Redesigning a minibinder against a methyltransferase domain-containing protein

A tyrosine in one of the target's loops offered a binder a ring to lie against, a hydroxyl for hydrogen bonding and a backbone within reach. It belonged to a methyltransferase domain-containing protein from Piscirickettsiaceae, and the starting design was a 68-residue minibinder. All structures and binding outcomes described here were computed, not measured.

Target sequence: MALLDFATRKLRYRQLKHTIDSRLDHSTRGKTCLNVGGGYGDAHRLLSEMGFEMTTCDVDGSCAYCDLNTRLPYADNSFDLVVCLAVLEHLDDWQNGLRELKRVAKQLVIATTPSVYGKPVLDTLAAVRMVNKAHIDDHKYYLTRKDLLDHGYEHRYFTLFLNQLALLEKATQET

Starting binder: QPPFTREEAEEYAASYIKHRGGDPEEFRRLVRDRPADPAAYRRKAYEILSRQRRGENNPVLRSYLDSL

The binder's first helix surrounded that tyrosine, the target's Tyr65, and also reached the target's Val59 and Asp67. The binder's N-terminal loop lay along the target's Arg71, Pro73 and Ala75. Each candidate carried swaps in the binder and was compared with the baseline, the best design up to that point.

The candidate with Y16W and V60I, assessed against the target, showed a large predicted loss in affinity. Binder Tyr16, in the first helix, had rested against the target's Tyr65 and hydrogen-bonded to it through its own backbone, while binder Val60, in the fourth helix, only grazed the target's Pro73. The candidate had no reliable docking position, so its new contacts could not be read. Tryptophan is aromatic too, but its larger ring may not have fitted the same space.

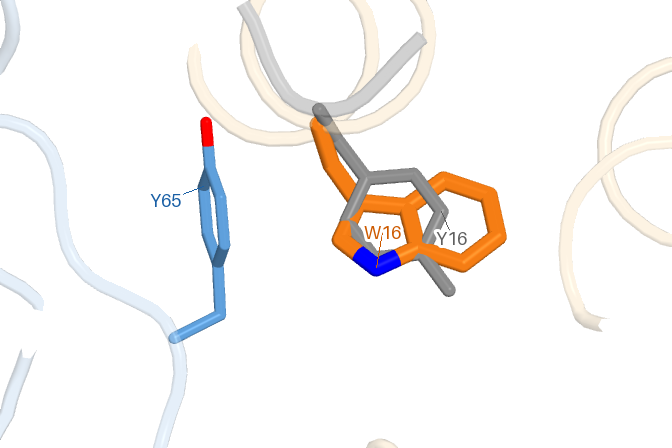
Y16W beside the target's Tyr65, with the old side chain in gray, the new one in orange and target residues in blue. Each close-up shows one of several predicted models, with close polar atoms joined by dashes; some don't hold up in repeat predictions, and the text doesn't count them.

Upon F4S, E8Q and K18R, the modelled complex formed far less readily. Binder Phe4 had covered the target's Arg71 and Pro73, and binder Glu8 had made a salt bridge with that arginine. Serine removed the ring and glutamine the charge, which probably weakened both holds on one residue. Arginine at binder position 18 kept the positive charge that had sat near the target's Lys140. No convincing complex emerged.

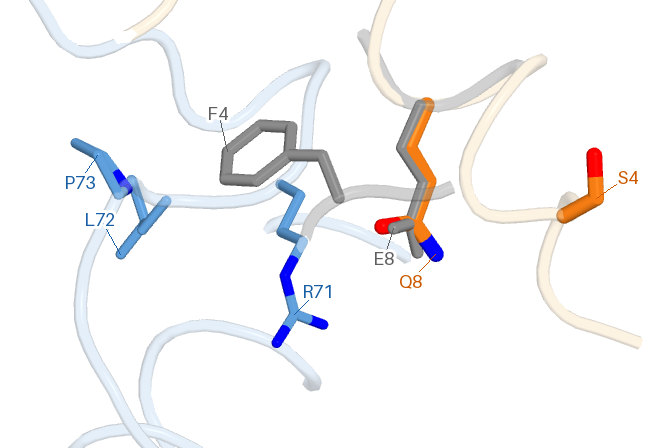
E8Q and F4S, laid onto the earlier pose, with the target's Arg71, Leu72 and Pro73.

Against the baseline, the E11Q, R20Y and V60I candidate lost heavily on predicted affinity. Binder Arg20, in the first helix, had hydrogen-bonded to the backbone of the target's Val59 and leaned on its Tyr65. A rigid tyrosine could hardly copy both roles of a long, flexible arginine. Binder Glu11 and Val60 had only brushed the target, making position 20 the likeliest cause, though the candidate's placement was too uncertain to confirm it.

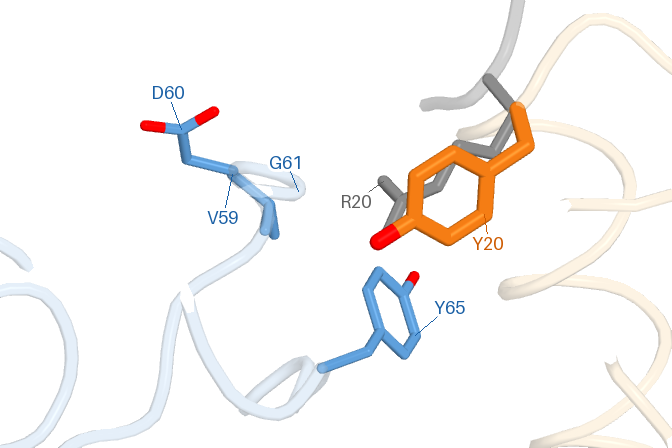
R20Y with the target's Val59, Asp60, Gly61 and Tyr65.

Following P3S and N57D, predicted binding to the target was enhanced. Binder Pro3, in the N-terminal loop, had made no lasting contact, whereas Ser3 formed a backbone hydrogen bond to the target's Arg71. Replacing proline frees a backbone NH and loosens the chain, which may have let the loop settle. Binder position 57, in a later loop, had no stable contact before or after, and the two swaps were not tested apart.

This candidate became the baseline. Its Val60 and Tyr12 now rested on the target's Pro73, its Phe4 also reached the target's Leu72, and its Pro2 had moved from the target's Ala75 to Pro73 and Tyr74.

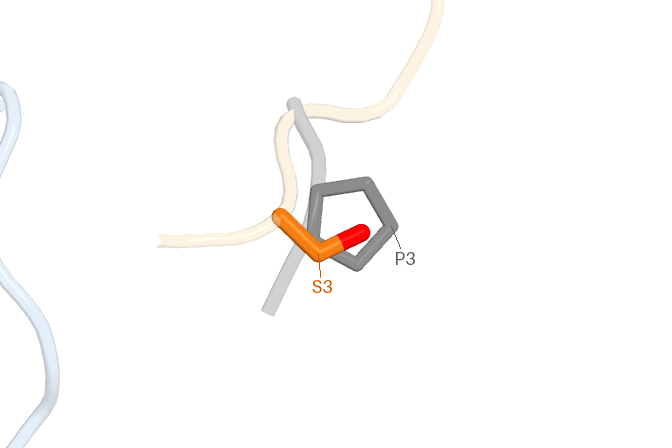
P3S, with no target residue close enough to be drawn.

With P2H, S15N and E56Y, the binder was expected to hold the target much less strongly. Binder Ser15 had hydrogen-bonded to the target's Tyr65 and Asp67 from the first helix. Asparagine is also polar, but its longer side chain may have misplaced those bonds. Histidine meanwhile replaced the compact Pro2 at the target's Pro73 and Tyr74, and binder Glu56 had no regular contact to lose. The candidate found no dependable position.

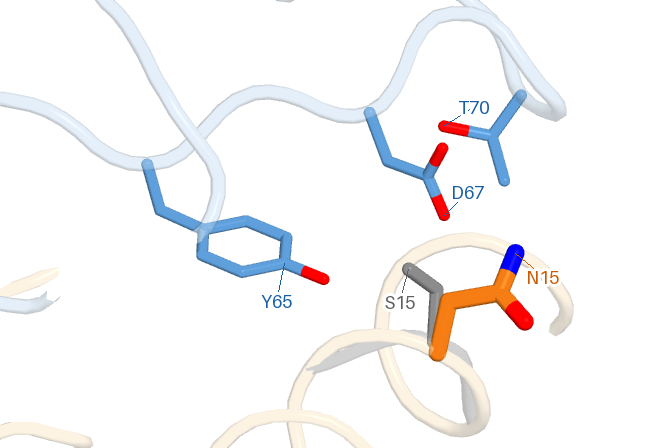
S15N, laid onto the earlier pose, with the target's Tyr65, Asp67 and Thr70.

The F4I and R20M candidate showed a steep drop in computed affinity. Isoleucine kept binder position 4 hydrophobic, but lacked the flat face that phenylalanine had spread over the target's Arg71, Leu72 and Pro73. Methionine kept much of the reach of binder Arg20, but could not donate its hydrogen bond to the target's Val59 backbone. With no trustworthy complex to inspect, either loss could have been responsible.

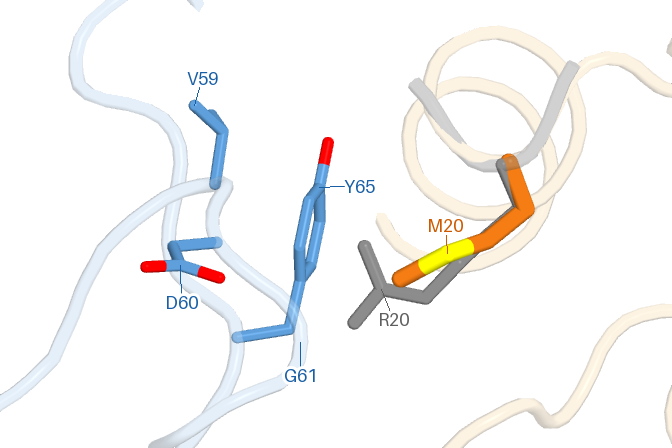
R20M with the target's Val59, Asp60, Gly61 and Tyr65.

Upon P2F, Y16L and R20H, the complex was predicted to form much less readily, and its arrangement was unresolved. Binder Tyr16 and Arg20 had both pressed on the target's Tyr65. Leucine gave up an aromatic ring, and histidine was probably too short to reach the target's Val59 backbone. At binder position 2, phenylalanine added bulk and removed proline's restraint on the loop.

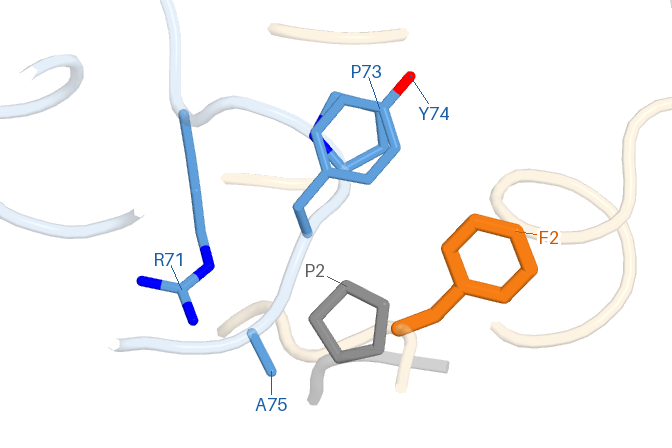
P2F, laid onto the earlier pose, with the target's Arg71, Pro73, Tyr74 and Ala75.

Against the baseline, the Y12S and Y16W candidate fell far behind on predicted affinity. Binder Tyr12 had bridged two parts of the site, touching the target's Tyr65 and Pro73 while hydrogen-bonding to the Tyr65 backbone. Serine kept a hydroxyl but lost the ring that carried it outward. Tryptophan at binder position 16 again accompanied an uncertain docking, though again not as the only swap.

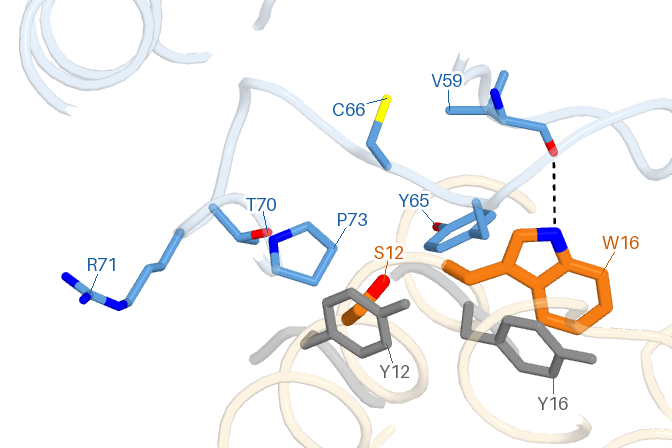
Y12S and Y16W with target residues including Val59, Tyr65, Arg71 and Pro73.

Following E8K, E56N and V60I, modelled binding was sharply reduced, leaving no clear interface. Lysine at binder position 8 put a positive charge where glutamate had paired with the target's Arg71, plausibly turning attraction into repulsion. Binder position 56 had not engaged the target. Isoleucine enlarged binder Val60 at the target's Pro73, but its effect could not be separated from the charge reversal.

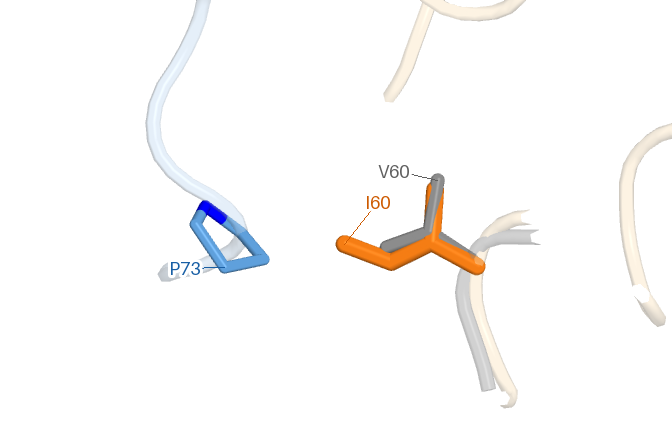
V60I, laid onto the earlier pose, with the target's Pro73.

Once edited by F4I, H19Y and R53M, the binder was predicted to bind far less strongly. Binder His19, in the first helix, had nestled against the target's Val59 and Tyr65 and hydrogen-bonded to the latter. Tyrosine is longer and carries its polar group elsewhere, so it may have spoiled that fit. The ring of binder Phe4 was also gone, while binder Arg53 had been a loop residue without a stable partner. The candidate could not be placed reliably.

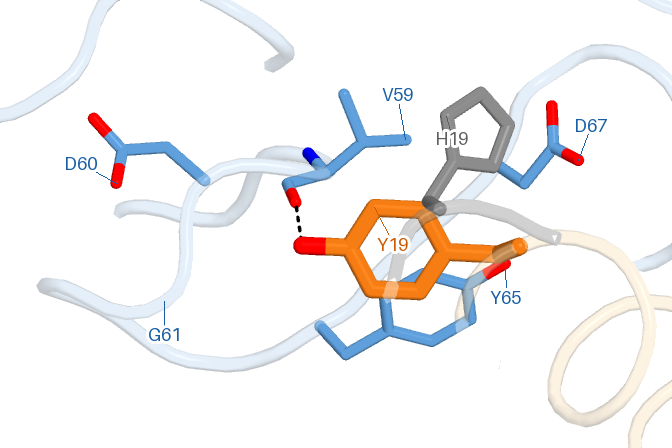
H19Y with the target's Val59, Asp60, Gly61, Tyr65 and Asp67.

The candidate with E8G, E11M and Y16K registered a large loss in predicted affinity and had no settled position. Glycine removed binder Glu8's salt bridge to the target's Arg71, and it also tends to destabilize helices. Lysine replaced the ring of binder Tyr16 with a flexible, charged chain beside the target's Tyr65. Both seemed likelier causes than methionine at binder position 11, where glutamate had only skimmed the target's Thr70.

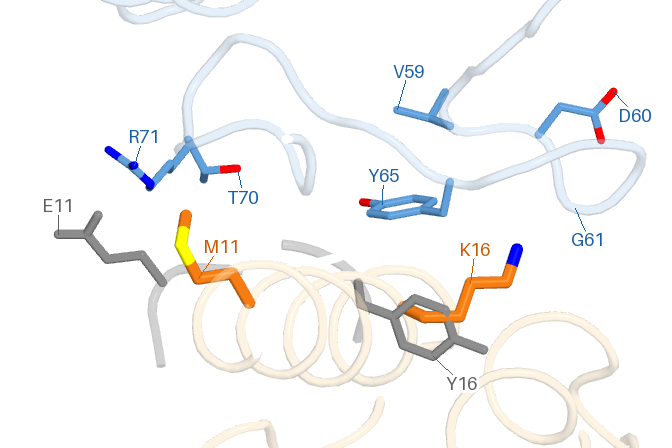
Y16K and E11M with target residues including Val59, Tyr65, Thr70 and Arg71.

Upon E11N and H19L, the computed complex formed far less readily, with no credible binding mode. Since binder Glu11 was peripheral, suspicion fell on His19. Leucine could offer a nonpolar surface to the target's Val59, but no side-chain hydrogen bond to its Tyr65. Together with the earlier tyrosine swap, this suggested that the position needed a compact ring with a well-placed polar atom.

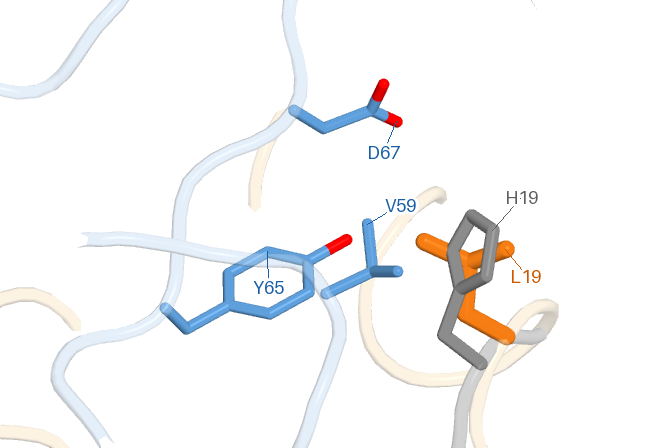
H19L with the target's Val59, Tyr65 and Asp67.

Against the baseline, the P2D and F4D candidate lost by a wide margin on predicted affinity. Binder Pro2 and Phe4 had together covered the target's stretch from Arg71 to Tyr74. Aspartates near an arginine might seem attractive, but they are short and costly to strip of water. They probably could not replace the nonpolar contact, and no well-defined complex appeared.

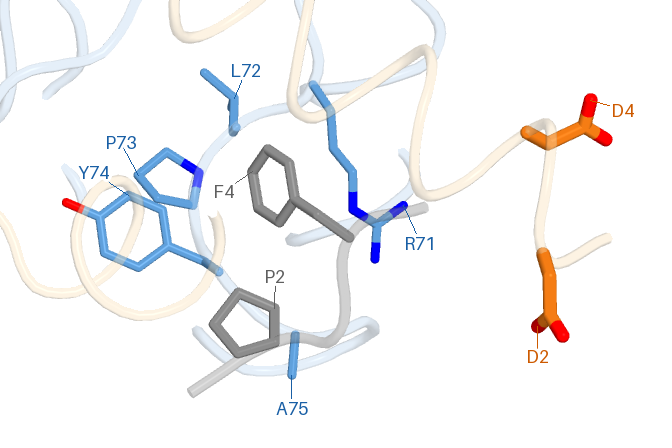
F4D and P2D, laid onto the earlier pose, with the target's Arg71, Leu72, Pro73, Tyr74 and Ala75.

Following F4D, Y12W and E56G, predicted binding was greatly reduced, and the docking was again doubtful. Aspartate removed binder Phe4's ring from the target's Arg71, Leu72 and Pro73. Tryptophan kept binder position 12 aromatic, but lacked the hydroxyl that had reached the target's Tyr65 backbone. Glycine at binder position 56 changed a loop residue with no persistent contact, so the first two swaps were the more plausible causes.

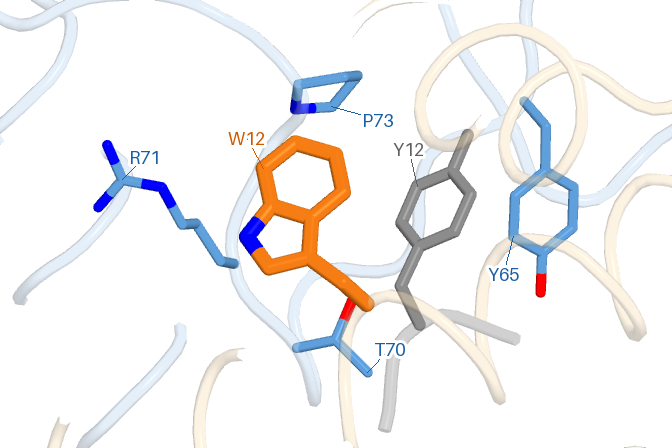
Y12W, laid onto the earlier pose, with the target's Tyr65, Thr70, Arg71 and Pro73.

With E11K, R54G and E56V, the binder was expected to bind the target more strongly. Binder Lys11 only grazed the target's Thr70, as glutamate had. Binder loop positions 54 and 56 made no lasting contact before or after, and binder Val60 no longer rested on the target's Pro73. These contacts did not explain the gain, and no single swap could be credited. All three were kept.

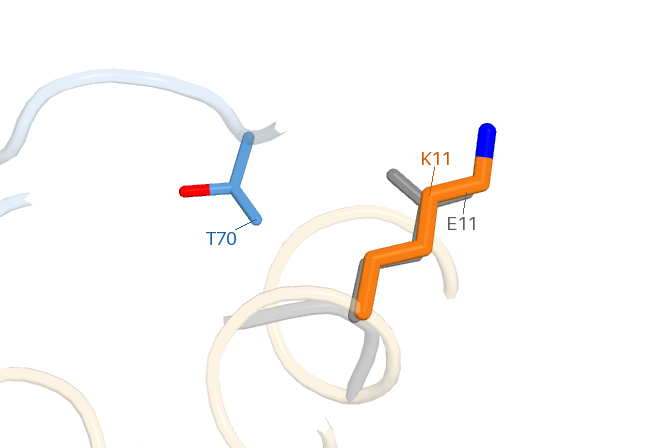
E11K beside the target's Thr70.

That candidate was the best overall, combining P3S, N57D, E11K, R54G and E56V. Its predicted binding was far better than the starting design's, and its interface was modelled with confidence, although Ser3's hydrogen bond was not among its main contacts.

Final binder: QPSFTREEAEKYAASYIKHRGGDPEEFRRLVRDRPADPAAYRRKAYEILSRQRGGVDNPVLRSYLDSL

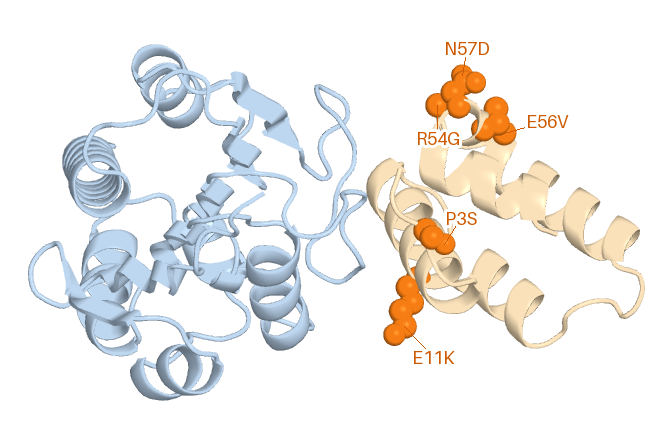
The final complex, with the target in pale blue, the binder in pale orange and side chains that differ from the start as orange spheres.

The predictions favored a binder that enclosed the target's Tyr65 with shape-matched, hydrogen-bonding residues. On the binder, that meant tyrosines at 12 and 16, a small hydroxyl at 15 that also reached the target's Asp67, a histidine at 19, and an arginine at 20 to reach the target's Val59 backbone. The target's stretch from Arg71 to Tyr74 was best served by binder proline at 2, a flat aromatic ring at 4 and a negative charge at 8.

The predictions argued against charging or removing the ring at binder position 4, losing the acid at 8, or resizing the residues around the target's Tyr65, even conservatively. Because swaps always came in groups, these preferences remained inferences, and removing the binder's positive charge near the target's Lys140 went untested. Both predicted gains came from changing the binder's edges and loops while leaving its main contact residues in place.